Interviewer: The target is the anti-sigma B factor antagonist from Micromonospora.

Target sequence: MSLALTSDGSAKLVTVSGEIDMSNAHLLTELVECVCHPPVPVVAVDLSAVRIFSAHGVSALLQAQHFAARAGATFLLRDPAPCVTYLLATAGALTNFPLSRAQAVRSARDRRPLTW

Starting binder sequence: PSARERRLAAARRLIERFKEERGGDPEALWRFFFLIRAALGDPDVEVELDLDDPGAAEFLSRLRPELRAAQ

Predicted complex (target, then binder):
Amino acid sequence: MSLALTSDGSAKLVTVSGEIDMSNAHLLTELVECVCHPPVPVVAVDLSAVRIFSAHGVSALLQAQHFAARAGATFLLRDPAPCVTYLLATAGALTNFPLSRAQAVRSARDRRPLTW
Amino acid sequence: PSARERRLAAARRLIERFKEERGGDPEALWRFFFLIRAALGDPDVEVELDLDDPGAAEFLSRLRPELRAAQ
Repeated sequence: MSLALTSDGSAKLVTVSGEIDMSNAHLLTELVECVCHPPVPVVAVDLSAVRIFSAHGVSALLQAQHFAARAGATFLLRDPAPCVTYLLATAGALTNFPLSRAQAVRSARDRRPLTW
Repeated sequence: PSARERRLAAARRLIERFKEERGGDPEALWRFFFLIRAALGDPDVEVELDLDDPGAAEFLSRLRPELRAAQ
């Protein structure tokens, strides 16, 4: 599992890629908890690059939403991959999560150094 | 000191301890610093963590209680 955190000052985007399972689901929750402190108006989680998603992922998202709510932040899912959407719907949890419209961040200046 | 300043100070102390305990891979320490900046709301910051790396996963798990304690 890889996690990316992007901050624009008032909103935080957590981008998840790879597999979410019993061994790593708690790390997603922990990252969200680290970013949930005032003032944090929006925390969004992008799940478009998730390849495998287990029931531990559902629990992690519910806990992350709980921490965001306690901090007064809006918690959104962004572009959940089909495997994520399917499991959330099957677990009866899909409607728990407001969805944001996906907009790809495309910028010529959006170049991260490979080092430093 | 503000809550942000306390959290930043706590997070910087964690980086220093992590460097002392596990050595100072400069790229990893740089990513941890960017993680802290992004978590505290600095604008235009992006960081990626490979959580298959035990060092990155351990840092993230230790950061959470340090930020909580600094409230």

Designer: Every structure and binding outcome here comes from computation, not from measurement.

Interviewer: The first mutant combines Glu27→Tyr and Ala39→Arg in the binder's second helix with Leu67→Trp in its third. Glu27 has no steady contact, Ala39 makes a backbone hydrogen bond to target Lys12, and Leu67 rests on target Cys34. Do these raise predicted binding?

Designer: They don't; they lower it sharply, and no reliable bound arrangement emerges. Bulkier side chains may crowd the interface, but no single mutation can be blamed. The starting design remains the reference for comparison.

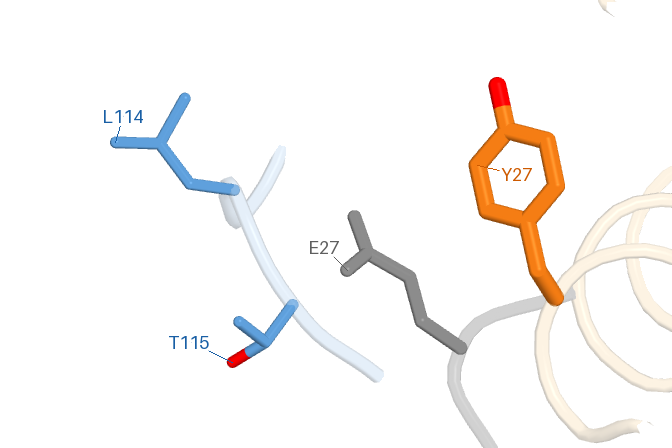
Glu27→Tyr overlaid on the reference pose near target Leu114 and Thr115, with the old side chain gray, the new one orange and target residues blue. In every panel, a dashed line is a polar contact in that particular model; some don't hold up in repeat predictions, and the text doesn't count them.

Interviewer: Arg4, in the binder's first helix, has no lasting target contact. Is predicted binding lower or higher after Arg4→Val?

Designer: Much lower. Valine makes no steady contact either, and binder Ala57 loses its packing against target Leu27. The contacts don't explain so large a drop, though valine's poor fit in helices might contribute.

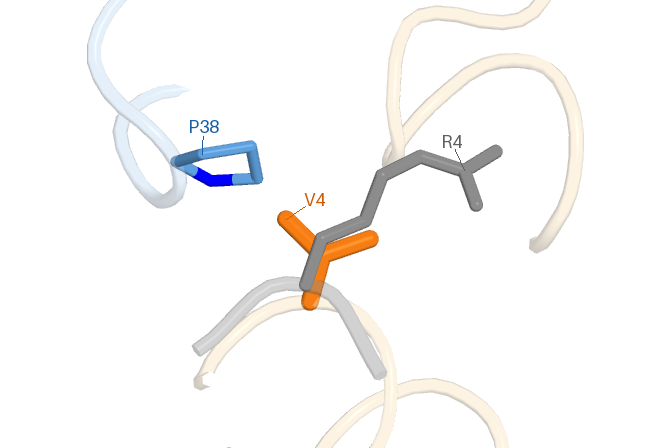
Arg4→Val, with target Pro38.

Interviewer: Next come Glu46→Gln and Asp50→Leu in the binder's strand, plus Leu51→Glu just beyond. Glu46 grazes target Leu5, Thr6 and Asp110, and Asp50 grazes Met1 and Ser2. Leu51 pairs its backbone with target Met1 and packs against Leu3 and Leu27. Harmful or helpful?

Designer: Very harmful in the prediction, which finds no dependable pose. Putting a charge against the target's leucines is a plausible cause, although this mutant doesn't isolate it.

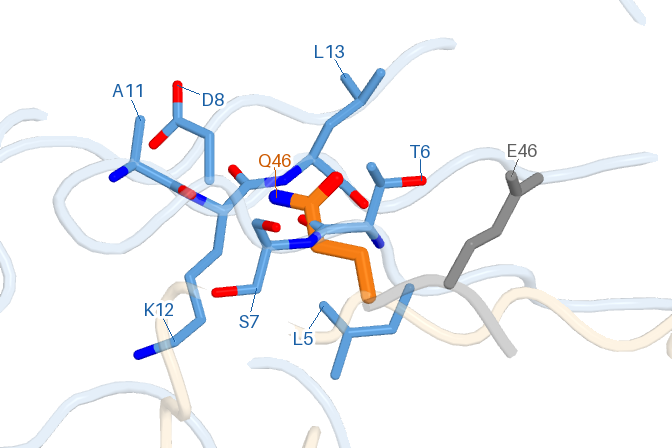
Glu46→Gln overlaid on the reference pose, with target residues including Leu5, Thr6 and Ser7.

Interviewer: True or false: Leu51→Met alone, at that same contact with target Met1, Leu3 and Leu27, would cost the binder some binding.

Designer: False; it gains predicted binding. Methionine keeps those contacts and also packs against target Met1, while binder Leu60 picks up target Glu30. A longer, flexible hydrophobic chain probably covers this patch better. This becomes the reference.

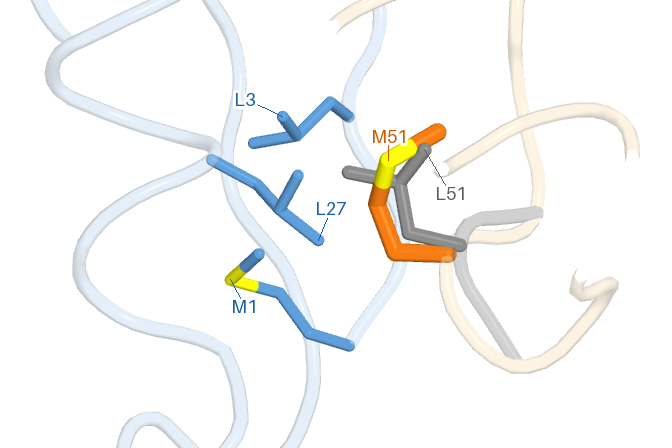
Leu51→Met, with target Met1, Leu3 and Leu27.

Interviewer: Arg64, in the binder's third helix, lies against target Glu30, Glu33 and Cys34, forming a salt bridge with Glu33. Does Arg64→Ala damage the interface?

Designer: No, it is predicted to benefit binding. Alanine keeps only the Glu30 contact, and binder Ala39 gains packing on target Cys34. A small residue may let the helices settle together, outweighing a salt bridge that competes with water. Ala64 joins the reference.

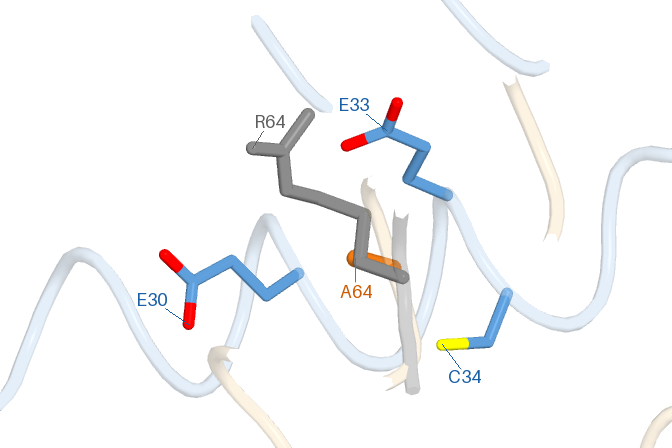
Arg64→Ala, with target Glu30, Glu33 and Cys34.

Interviewer: Binder Glu46 only brushes target Leu5 and Thr6. With Glu46→Asp, would the binder lose grip?

Designer: Yes, its modelled grip loosens greatly. Aspartate packs against target Thr6, and the pose shifts. Binder Ala38 gains a hydrogen bond to target Lys12 and Val47 packs on target Leu5, but binder Asp42 loses its bond to target Ser7. Aspartate is a poor strand former and holds its charge near the backbone, which may disturb the strand pairing.

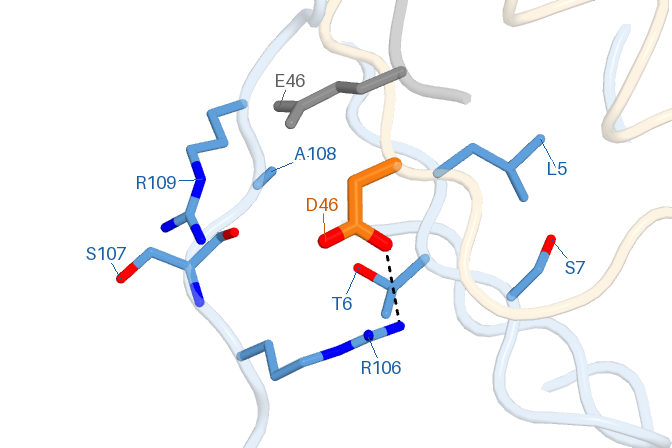
Glu46→Asp, with target residues including Leu5, Thr6, Ser7 and Arg109.

Interviewer: Leu60, in the binder's third helix, sits against target Leu27, Glu30 and Leu31. Say whether Leu60→Thr raises binding.

Designer: It doesn't; predicted binding falls. Threonine retains Glu30 and Leu31 but misses Leu27. Binder Ala64 also loses target Glu30, although Glu46 gains target Thr6. Threonine seems too short and polar for this hydrophobic spot.

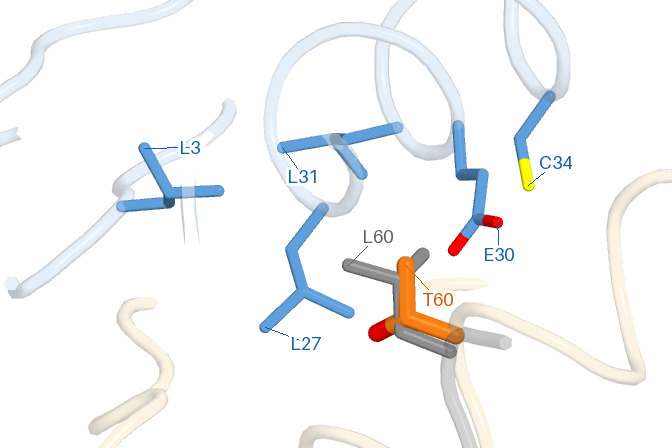
Leu60→Thr, with target residues including Leu27, Glu30 and Leu31.

Interviewer: Now Pro43→Gly, Val47→Lys and Met51→Val together. Loop residue Pro43 skims target Ser7, Asp8 and Gly9, Val47 pairs its backbone with target Leu5, and Met51 holds target Met1, Leu3 and Leu27. Lower or higher?

Designer: Predicted binding is far lower, with no trustworthy pose. Lysine may bring charge into a nonpolar environment, and valine may lack methionine's reach, but their effects can't be separated.

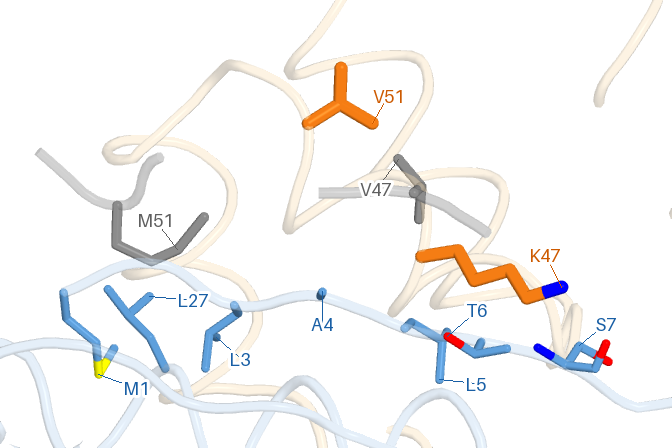
Met51→Val and Val47→Lys overlaid on the reference pose, with target residues including Met1, Leu3, Leu5 and Leu27.

Interviewer: Leu35, in the binder's second helix, lightly touches target Leu5 and Leu31. Is Leu35→Trp harmful or helpful?

Designer: Strongly harmful, by the prediction. Tryptophan packs against target Leu3, Leu5 and Leu31, and binder Trp30 reaches target Pro113 and Leu114, but binder Ala39 loses target Cys34. The large ring may act as a wedge, so added contact needn't mean a better fit.

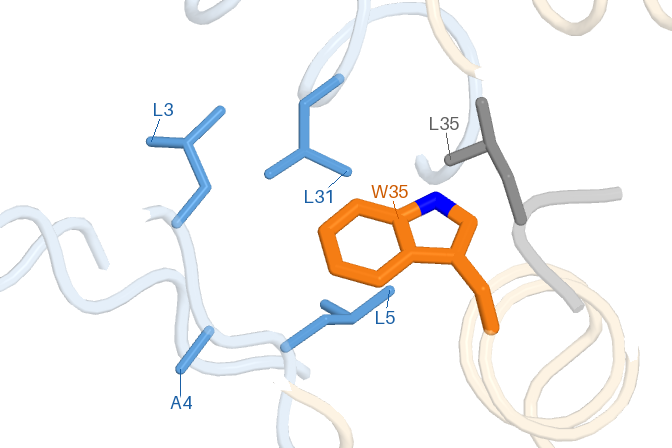
Leu35→Trp, with target Leu3, Ala4, Leu5 and Leu31.

Interviewer: Take Pro43→Gly, Val45→Glu and Glu46→Ser. Pro43 skims target Ser7 through Gly9, Val45 pairs its backbone with Ser7, and Glu46 brushes Leu5 and Thr6. True or false: these would cost some binding.

Designer: False; predicted binding improves. Gly43 hydrogen bonds to target Ser7 and Gly9, Glu45 keeps the Ser7 pairing, and Ser46 bonds to target Thr6. Binder Ala38 and Gly41 gain bonds to target Lys12, and Asp44 to target Gly9. Binder Asp42 and Asp44 give up target Ser7, and Ala39 gives up target Cys34.

Glycine offers flexibility and a backbone NH that proline lacks, which may let the loop fit better. Credit belongs to the group, and all three enter the reference.

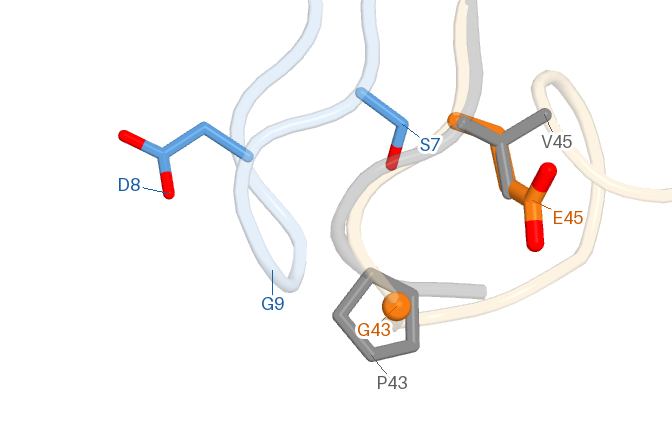
Val45→Glu and Pro43→Gly, with target Ser7, Asp8 and Gly9.

Interviewer: Leu49, in the binder's strand, makes backbone hydrogen bonds with target Ser2 and Leu3. Does Leu49→Tyr damage the interface?

Designer: Yes, binding is expected to suffer badly. Tyrosine keeps only the Leu3 pairing. Binder Ser46 gains packing on target Thr6, but Glu48 loses its bond to target Ser2 and Gly43 its bond to target Gly9. The ring perhaps pushes the strand out of alignment.

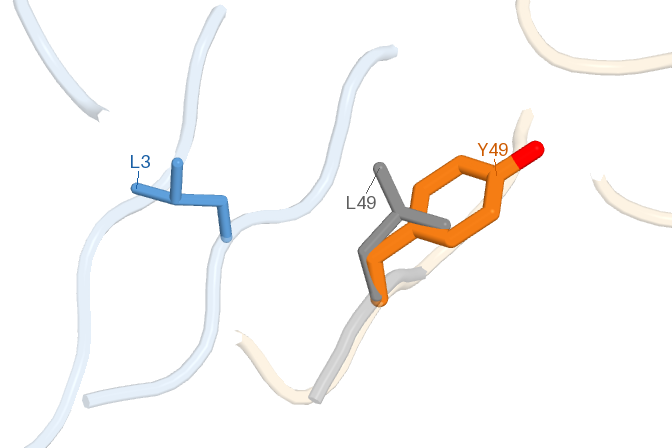
Leu49→Tyr, with target Leu3.

Interviewer: Binder Asp44 bonds to the backbone of target Gly9 but sits near the like-charged Asp8. Would Asp44→Asn loosen the grip?

Designer: No, the computed grip stays about the same. Asparagine merely grazes target Ser7, Asp8 and Gly9, while binder Glu45 adds a bond to Ser7. Relief from repulsion may offset the lost Gly9 bond. The reference keeps Asp44.

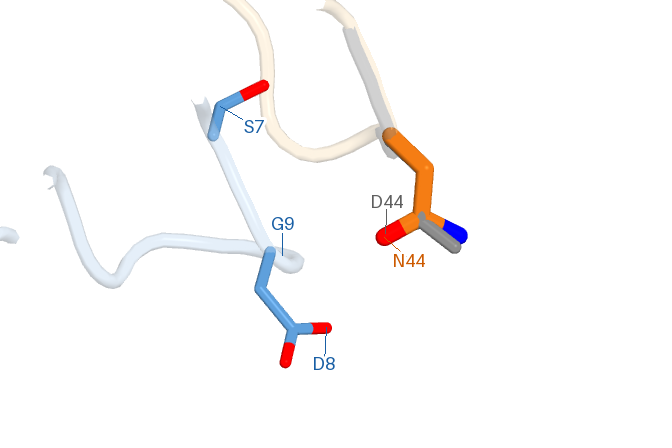
Asp44→Asn, with target Ser7, Asp8 and Gly9.

Interviewer: Consider Asp42→Pro, Glu45→Val and Ser61→Thr. Asp42 brushes target Gly9 and Ser10, Glu45 pairs with Ser7, and Ser61, in the third helix, hydrogen bonds to target Glu30. Do they raise binding?

Designer: They don't; predicted binding is flat, and the reference stands. Pro42 grazes target Gly9 and Val45 keeps the pairing. Thr61 keeps its bond and adds packing on target Glu30, as binder Ser46 does on target Thr6. Position 45 apparently works through its backbone, so glutamate may not be essential.

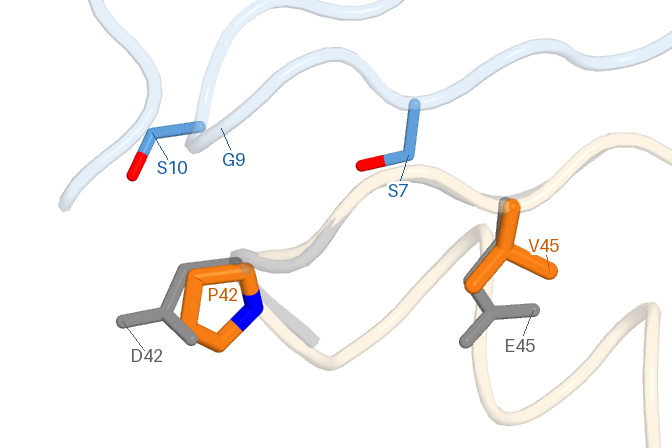
Glu45→Val and Asp42→Pro, with the old binder overlaid on the new pose beside target Ser7, Gly9 and Ser10.

Interviewer: Ile15, in the binder's first helix, has no steady target contact. Lower or higher after Ile15→Val?

Designer: Neither; the prediction is essentially unchanged. Valine also stays clear of the target, and the fold presumably tolerates the small trim. Ile15 stays.

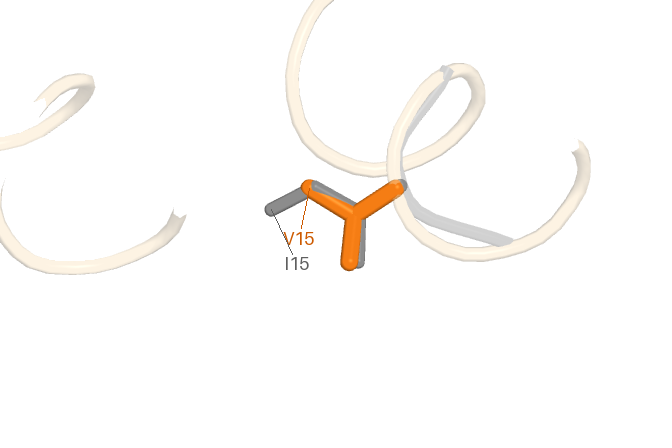
Ile15→Val, with no target residue near enough to show.

Interviewer: What about Ile36→Val, Asp42→Pro and Arg62→Glu? Ile36 and Arg62, in the second and third helices, have no steady target contact, and Asp42 brushes target Gly9 and Ser10. Harmful or helpful?

Designer: Predicted to be very harmful. None of the new residues holds a target contact, the pose shifts, and binder Gly43 loses its bond to target Gly9. Pro42 is tolerated in the earlier combination, so altered packing or charge within the binder may matter, but the cause is unresolved.

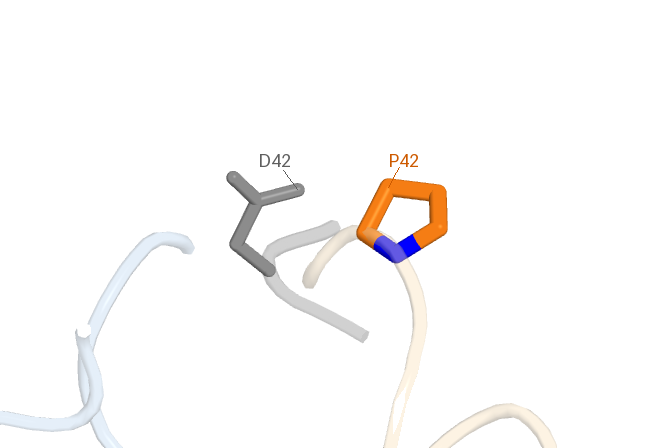
Asp42→Pro, with the old binder overlaid on the new pose and no target residue near enough to show.

Interviewer: Binder Ala64 rests on target Glu30. True or false: Ala64→Met would cost some binding.

Designer: True, much predicted binding is lost. Methionine packs against target Glu33 and Cys34 instead. Binder Ala57 loses target Leu27, Leu60 loses target Glu30, and Gly43 loses target Gly9. Like arginine, this long side chain may prop the helices apart.

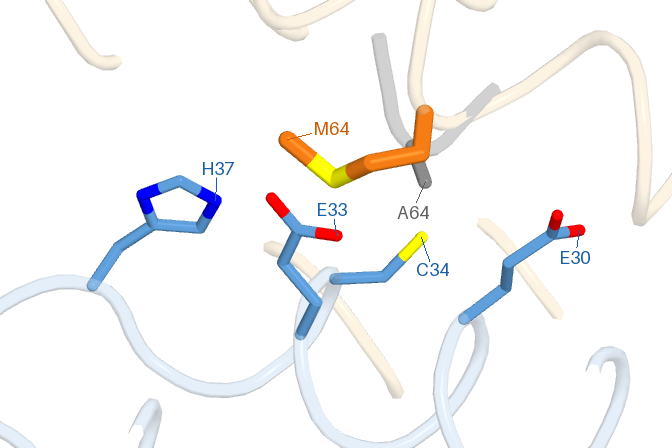
Ala64→Met, with target Glu30, Glu33, Cys34 and His37.

Interviewer: Which design is best overall?

Designer: The one carrying Pro43→Gly, Val45→Glu, Glu46→Ser, Leu51→Met and Arg64→Ala. It is predicted to bind far better than the start, with a confidently modelled interface.

Its sequence is: PSARERRLAAARRLIERFKEERGGDPEALWRFFFLIRAALGDGDESVELDMDDPGAAEFLSRLAPELRAAQ

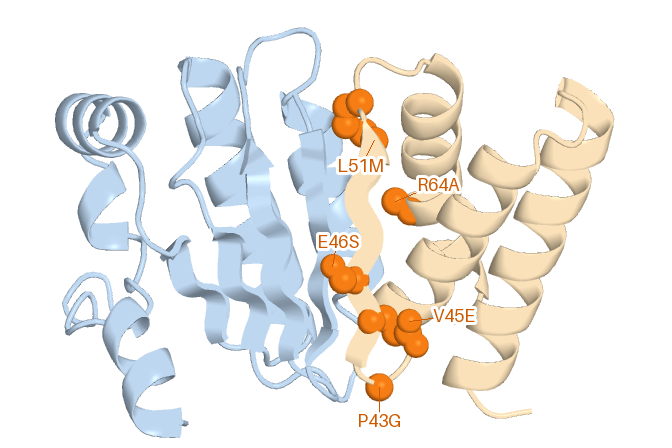
The whole final complex, with the target pale blue, the binder pale orange and the side chains that differ from the start as orange spheres.

Interviewer: What does this target want from a binder?

Designer: The predictions favor a strand whose backbone, at binder positions 45, 47, 49 and 51, pairs with target Ser7, Leu5, Leu3 and Met1. Flexible Gly43 and small, polar Ser46 accompany the best fit, with the backbones of Ala38 and Gly41 bonding to target Lys12. Hydrophobic reach is favored too: methionine at 51 over target Met1, Leu3 and Leu27, and leucine at 60 over Leu27 and Leu31.

Against the target's helix, they favor small alanine at 64, alongside a hydroxyl at 61 for target Glu30, leucines at 63 and 67 for Cys34, and Arg68 for Glu33. They disfavor large rings at 35 and 49, aspartate at 46, threonine at 60 and long side chains at 64. They also argue against assuming that a residue without target contacts, such as binder Arg4, is free to change.